# Reading a nanobody interface with a GFA family protein

The starting design is a nanobody modelled against a GFA family protein from Actinomycetota, sitting mainly on its strands and neighbouring loops. Structures and outcomes alike are computed, not measured: each effect reflects how a predicted interface is rated.

Target sequence: MAAREASCHCGQLRLEVAGDPFVVSMCHCLACKRRIGSAFGMQAAFTPDQVQIVGSFSDYLRVSDEADRKEHVFHFCPDCGSQVFYTEPDEPDLVVVSVGAFADSSFLPPTESGYDSRRHPWLAVPATIERHDGQ

Starting nanobody: QVQLVESGGRLVQTGGSLRLSCAASGDTSRIYRMGWFRQAPGKEREFVAAIMWKLGLIYYADSVAGRFTISRDNAKNTVALQMNSLKPEDTAIYYCAAAYTPRRGDDFDYWGQGTQVTVSS

Structure prediction before any mutation:
């Protein structure tokens, strides 16, 4: 069984994760780009029972500009600022971890690409990836 | 408003175990997370453990990880802290705390009166 660790930059906030994510996704929405300071977001979804957390974190609540007004709570290290995971109040079985926080180039590839029309034109994605223009 | 009442604090020997309980009453439907903090004499209050209420997602301070276990009772209004392998530095007043909403920062809104845990050598 796979065991993985995600952490913030300074190591104070750590997630020990058992097993595989049920989805790995890219997100090209402008909000994700601002949040992470990267050309795209990469997240892996787990259930709460797969995740054990050590350290402390601060919350940032964002309400989507979309018609559904979806709420996301981003959890970040208060010491170094790295966002490691987020949760959604309306999705009690969902813990979403930033793929970059694993610091592992062999991590599972994405199977879907959200807000794909906002993807940088120089960025190629796997040919089989499921593309969406929204969430 | 929610009211929090801790129980279970007492004197225990180094290496021993102790279980604290916190009962929540009042407007408990709004609880977002609930957990434990502690304060030793002359020190700042520090985070111990918490649970994100609806998710059941649990997190611990580094100093207690592997020794303490936080759990939620089936009654859904009680949080417990099982403390194993106790050390003299675990001596403190233990406070139950609850928060109603996500916040910028690590703020909890409601606090119990505390229960004293003393670990003797």
């Amino acid at each position: 069984m796979a065991a993985r660790e995600a952490s913030c930059h300074c190591g104070q906030l750590r997630l020990e994760v058992a097993g595989d994510p049920f989805v790995v996704s890219m997100c090209h929405c402008l909000a994700c780009k601002r949040r992470i300071g990267s050309a795209f977001g990469m997240q892996a979804a787990f259930t709460p029972d797969q995740v054990q957390i050590v350290g402390s974190f601060s919350d940032y609540l964002r309400v989507s500009d979309e018609a559904d007004r979806k709420e996301h709570v981003f959890h970040f290290c208060p010491d170094c600022g790295s966002q490691v995971f987020y949760t959604e109040p309306d999705e009690p079985d969902l813990v979403v971890v930033s793929v970059g926080a694993f610091a592992d180039s062999s991590f599972l590839p994405p199977t879907e690409s959200g807000y794909d029309s906002r993807r940088h034109p120089w960025l190629a994605v796997p040919a089989t990836i499921e593309r969406h223009d929204g969430q | 408003q929610v009211q929090l009442v801790e129980s279970g604090g007492r004197l225990v020997q180094t290496g021993g175990s102790l279980r604290l309980s916190c009962a929540a009453s009042g407007d408990t439907s709004r609880i977002y997370r609930m957990g434990w903090f502690r304060q030793a004499p002359g020190k700042e209050r520090e985070f111990v453990a918490a649970i994100m209420w609806k998710l059941g997602l649990i997190y611990y301070a580094d100093s207690v990880a592997g020794r303490f276990t936080i759990s939620r009772d089936n009654a859904k209004n009680t949080v417990a802290l099982q403390m194993n392998s106790l050390k003299p530095e675990d001596t403190a007043i233990y406070y139950c705390a609850a928060a109603y909403t996500p916040r910028r920062g690590d703020d909890f809104d409601y606090w119990g009166q505390g229960t004293q845990v003393t670990v003797s050598s």

Numbering is sequential along each chain, not an antibody scheme.

In the binder's CDR2, L57 rests among target P48, V51, I53 and V95, while M52, L55 and Y59 pack nearby. Binder framework residue Y60 makes backbone hydrogen bonds with target I53 and G55, and binder D62 forms a salt bridge with target R14. Target D59 pairs with R33 of the binder's CDR1 and meets P102 and R103 of CDR3.

Every mutation is made in the binder, on the baseline, meaning the best design so far.

## Trial 1

Q: In the model, does Y59G tighten or loosen the complex?

A: It loosens it. Binder Y59 lies against target I53 and F57, whereas glycine only grazes I53. New contacts form nearby, but binder R33 loses its salt bridge to target D59.

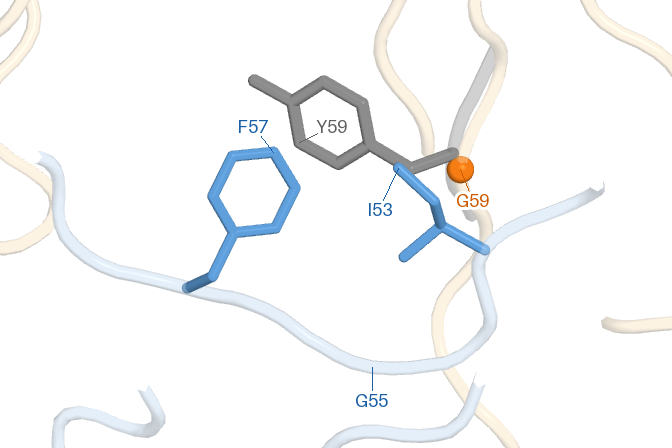
Y59G beside target I53, G55 and F57, with the old side chain gray, the new residue orange and target residues blue. Throughout, dashed lines are the polar contacts of just the one model drawn; the discussion ignores those that don't recur across predictions.

## Trial 2

Q: What verdict would you give Y32F with P102A?

A: Unfavourable; predicted binding goes down. Binder Y32, in CDR1, brushes target D59, V73, H75 and T87, but phenylalanine reaches only D59. Alanine weakens the packing of binder position 102 on target D59 and V73. This trial cannot apportion the blame.

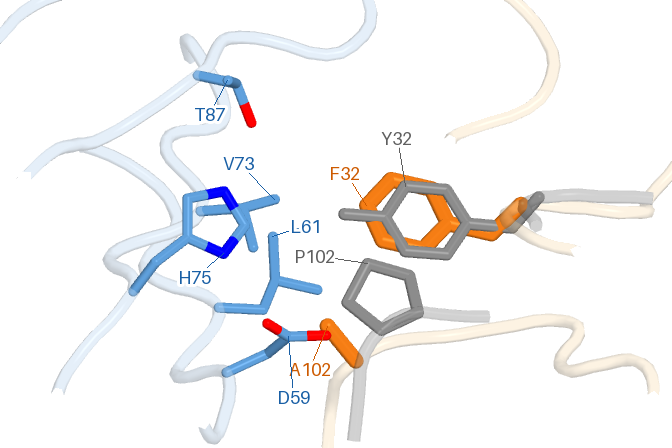
Y32F and P102A with target D59, L61, V73, H75 and T87.

## Trial 3

Q: In which direction does Y59S shift predicted affinity?

A: Neither, so the baseline stays. Serine keeps target I53 but gives up F57, which binder R33 picks up while losing its salt bridge. Glycine causes similar rearrangements, so retained packing on I53 may be the difference.

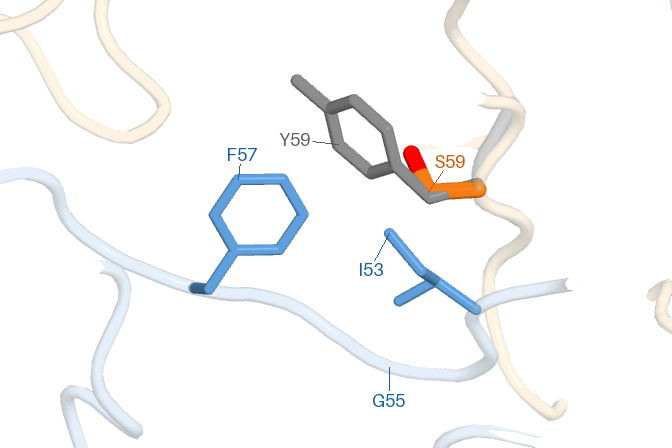
Y59S with target I53, G55 and F57.

## Trial 4

Q: Does K54H with Y59R help or harm modelled binding?

A: It harms it greatly. In the baseline, binder K54 skims target P92 and binder Y59 covers target I53 and F57. The variant cannot be placed reliably. Charge may suit that nonpolar surface poorly, but neither mutation is isolated.

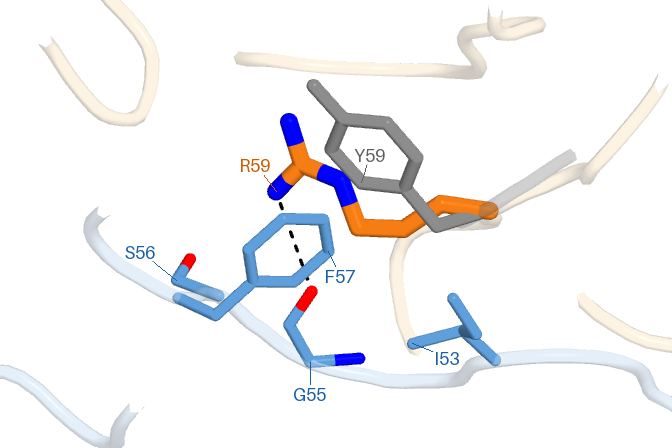
Y59R with target I53, G55, S56 and F57.

## Trial 5

Q: Is predicted binding preserved with Y59L?

A: No, it is sharply reduced, and no dependable arrangement emerges. Hydrophobicity alone is evidently insufficient against target I53 and F57. Since serine is tolerated, leucine's branched shape may be the problem.

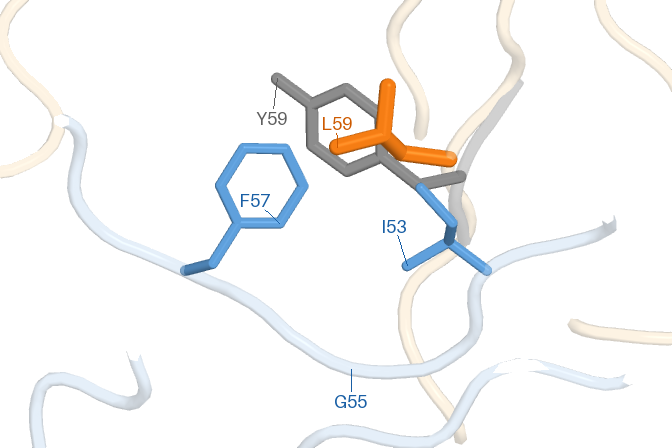
Y59L with target I53, G55 and F57.

## Trial 6

Q: Does L57I tighten or loosen the modelled complex?

A: Neither, and leucine stays. Isoleucine keeps target P48 and V95 while letting go of V51 and I53. This hydrophobic patch appears to accept either branched isomer.

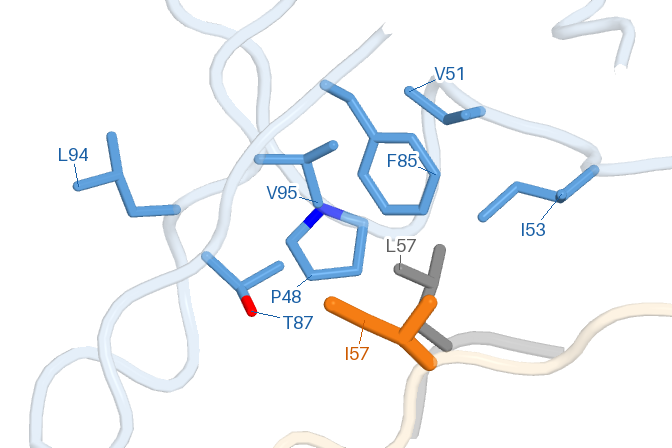
L57I with target P48, V51, I53, F85, T87, L94 and V95.

## Trial 7

Q: How would you judge L57D with Y59F?

A: Very unfavourable; predicted binding plunges, leaving no trustworthy pose. Aspartate brings charge to the hydrophobic patch around target V95, a plausible cause. However, binder position 59 also loses its hydroxyl, and the effects cannot be separated.

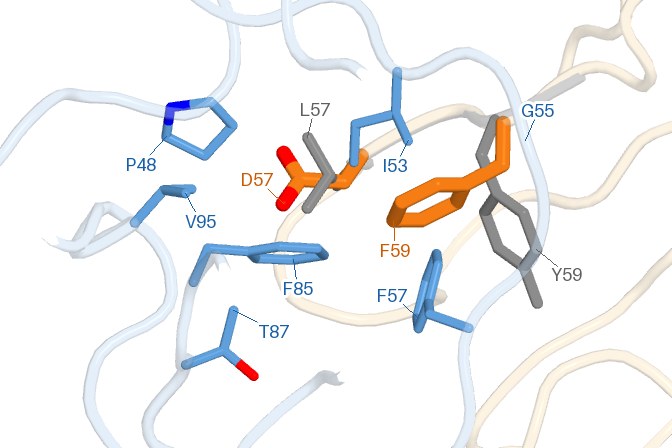
L57D and Y59F laid onto the earlier design's pose, with target P48, I53, G55, F57, F85, T87 and V95.

## Trial 8

Q: Which way does G105F move predicted affinity?

A: Strongly upward, and it joins the baseline. The CDR3 glycine hardly meets target S58 and D59. Phenylalanine packs against target S56 and F57 and makes a backbone hydrogen bond with F57. Binder I58 also gains a backbone bond to target I53, binder R103 bonds further to target D59, and binder L55 reaches target P48. The ring probably covers unused surface and helps seat the loops.

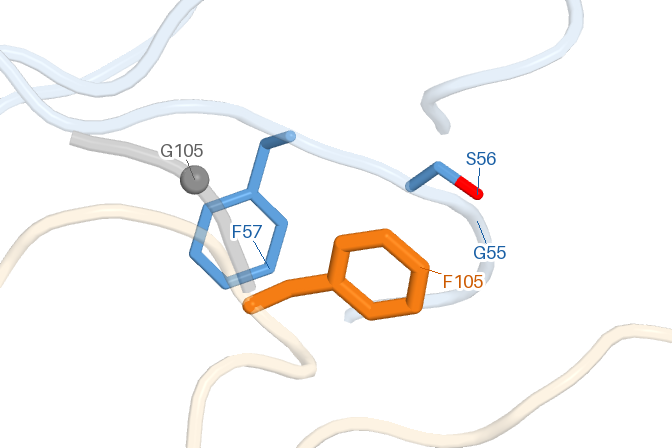
G105F with target G55, S56 and F57, the old binder laid onto the new pose.

## Trial 9

Q: Does R33K with R104Y help or harm binding in the model?

A: It harms it. Binder K33 holds no steady contact, forfeiting the salt bridge to target D59, while binder Y104 packs on target S58 as arginine did. The bridge is a suspect, though Y59S loses it without penalty and neither mutation is tested alone.

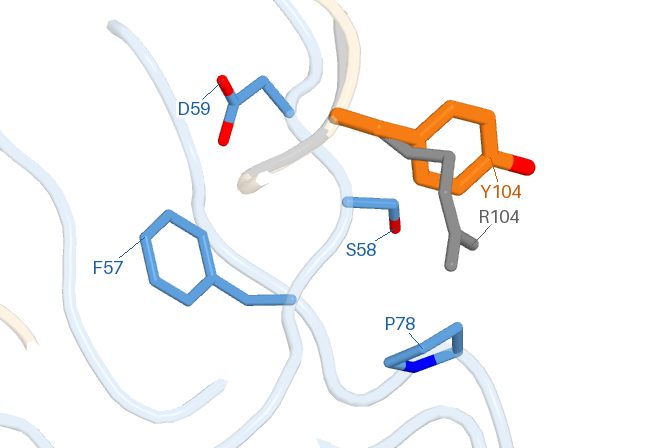
R104Y with target F57, S58, D59 and P78.

## Trial 10

Q: Does predicted binding survive L57M with P102H?

A: No, it falls steeply. Baseline L57 nestles in the target's hydrophobic patch, now including F85, and binder P102 rests on target D59 and V73. The variant has no credible placement, so contacts cannot identify the cause.

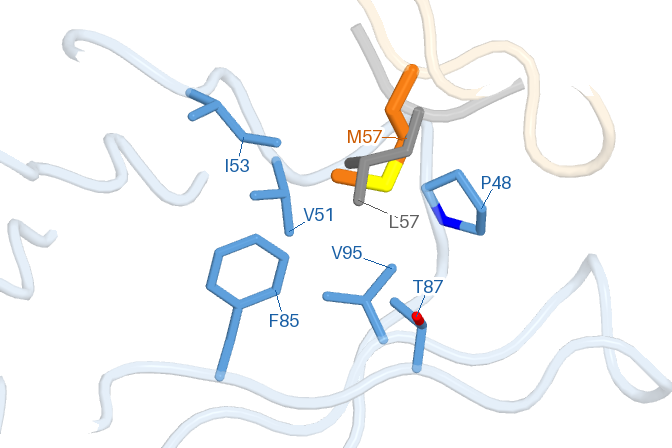
L57M with target P48, V51, I53, F85, T87 and V95.

## Trial 11

Q: Is the computed complex tighter or looser with R103K?

A: It is about the same, and arginine stays. Both residues hydrogen-bond to target D59 through their backbone, which probably explains why a similar side chain serves equally well.

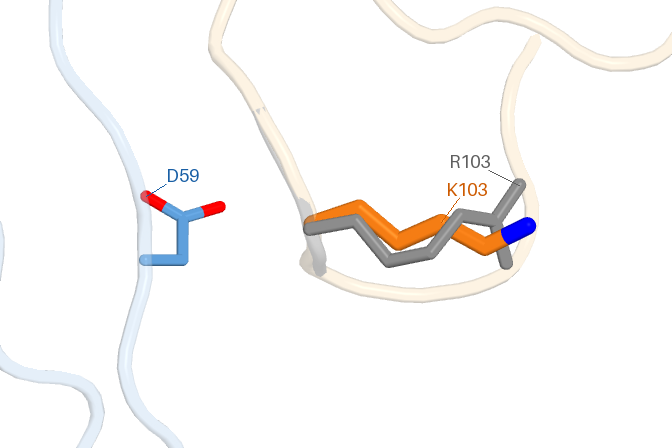
R103K with target D59.

## Trial 12

Q: What is your verdict on R104G with F105M?

A: Very unfavourable; predicted binding drops far. Binder position 104 stops packing on target S58. Methionine merely brushes S58, abandoning the ring's packing and the backbone bond to target F57. Binder I58 loses its bond to target I53 too. Much of what G105F brought disappears, although the flexible glycine may share responsibility.

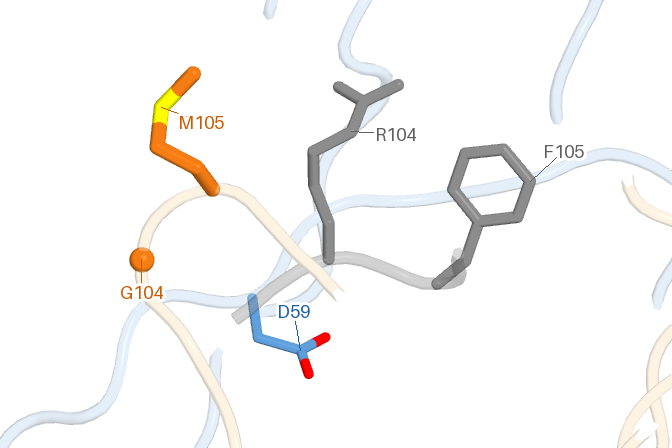
R104G and F105M with target D59, the old binder laid onto the new pose.

## Trial 13

Q: Where does P102A alone take predicted affinity?

A: Upward, and it is carried forward. Proline packs on target D59 and V73, while alanine only grazes D59. Binder D62 gains packing on target V54, and binder R103 loses a hydrogen bond. These contacts do not explain the gain well; removing proline's constraint may let CDR3 settle.

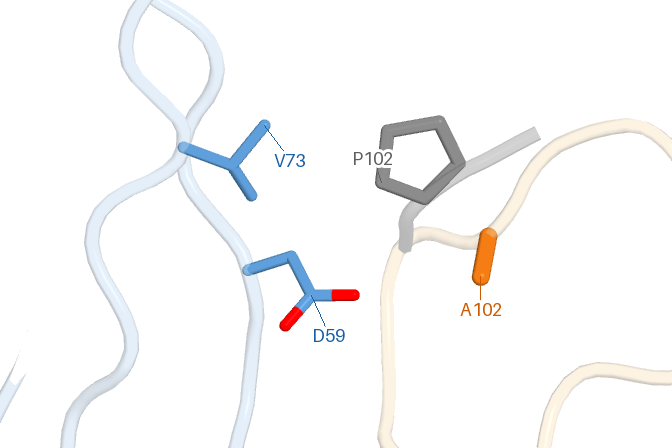
P102A with target D59 and V73.

## Trial 14

Q: Is R103Y expected to help or harm binding?

A: It harms it greatly. Tyrosine packs on target D59, L61 and V73, but this position's backbone bond to D59 goes. So do binder R33's salt bridge and binder F105's backbone bond to target F57. Despite new bonds from binder R104 and F105 to target D59, the ring seems to pull CDR3 out of register.

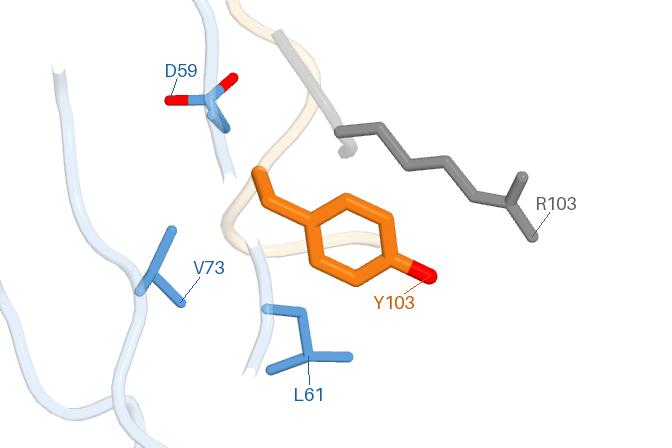
R103Y with target D59, L61 and V73, the old binder laid onto the new pose.

## Trial 15

Q: Is modelled binding preserved with Y32F alone?

A: No, it is greatly reduced. Tyrosine lightly touches target D59, V73 and H75, while phenylalanine has no lasting contact. Binder M52 gains target H75 and F85, but binder L55 leaves target P48 and binder D62 leaves target V54. The hydroxyl may help position the binder, making Y32F the likelier culprit in trial 2.

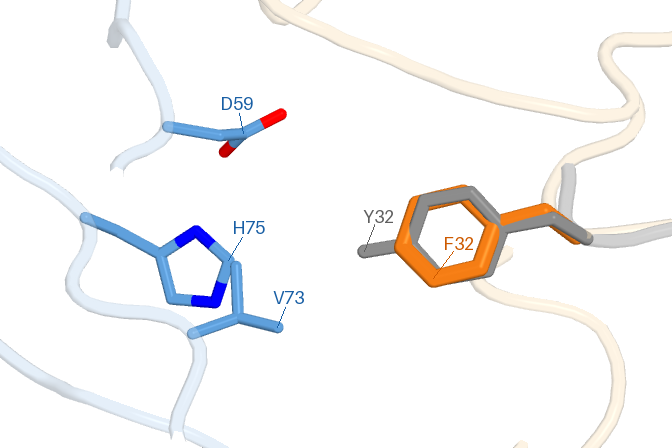
Y32F with target D59, V73 and H75.

## Trial 16

Q: Does L57M alone tighten or loosen the predicted complex?

A: It loosens it drastically, with no reliable pose. Methionine is hydrophobic but long and flexible, so the patch around target I53, F85 and V95 seems to prefer a compact, branched shape. This mutation could by itself account for trial 10.

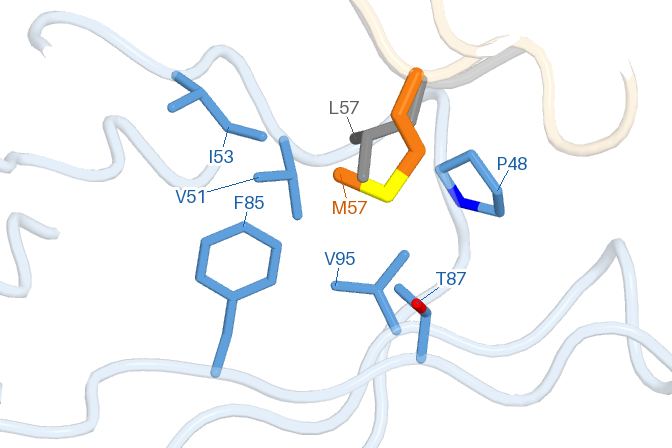
L57M with target P48, V51, I53, F85, T87 and V95.

## Trial 17

Q: What verdict does Y59L earn on the current baseline?

A: Very unfavourable; predicted binding falls steeply again. Tyrosine packs on target I53 and F57, but the leucine variant cannot be placed with confidence. The CDR3 mutations do not rescue it.

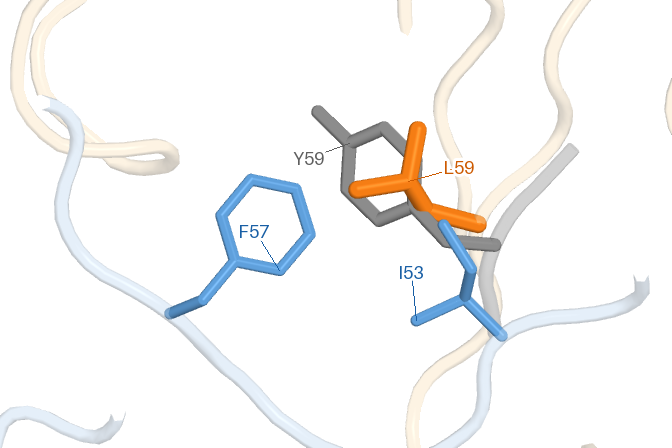
Y59L with target I53 and F57.

## Trial 18

Q: In which direction do M52F and I58K together shift predicted affinity?

A: Upward, and both are kept. Binder F52 retains methionine's contact with target F57 and adds H75. Binder K58 keeps the backbone bond to target I53, while binder D62 stops packing on target V54. Aromatic packing is a plausible benefit, but neither mutation can be credited alone.

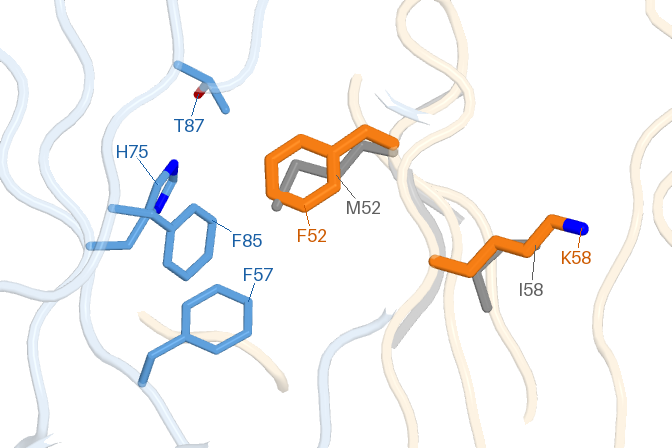
M52F and I58K with target F57, H75, F85 and T87.

## The resulting design

The best design carries M52F, I58K, P102A and G105F. It has a confidently modelled interface and is predicted to bind far better than the start.

Final nanobody: QVQLVESGGRLVQTGGSLRLSCAASGDTSRIYRMGWFRQAPGKEREFVAAIFWKLGLKYYADSVAGRFTISRDNAKNTVALQMNSLKPEDTAIYYCAAAYTARRFDDFDYWGQGTQVTVSS

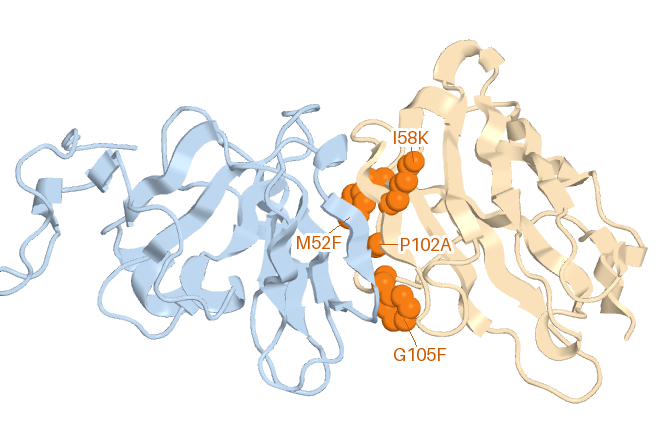
The whole final complex, target pale blue and binder pale orange, with side chains that differ from the start as orange spheres.

## What this target wants

The predictions favour aromatic cover around target F57, above all phenylalanine at binder position 105. Binder Y59 and F52 also pack there, though serine is tolerated at 59 and F52 is tested only alongside K58. The target's hydrophobic patch around V95 favours leucine or isoleucine at binder position 57, with binder L55 alongside.

Backbone bonds tie binder positions 58 and 60 to target I53, 105 to target F57, and 103 to target D59. Near D59, the predictions favour binder Y32, alanine at 102, and arginine or lysine at 103. The best design also retains salt bridges from binder R33 to target D59 and binder D62 to target R14.

In the binder, the predictions argue against methionine at 57, leucine or glycine at 59, phenylalanine at 32 and tyrosine at 103. Charge at 57 or 59 is suspect too, though tested only in combinations.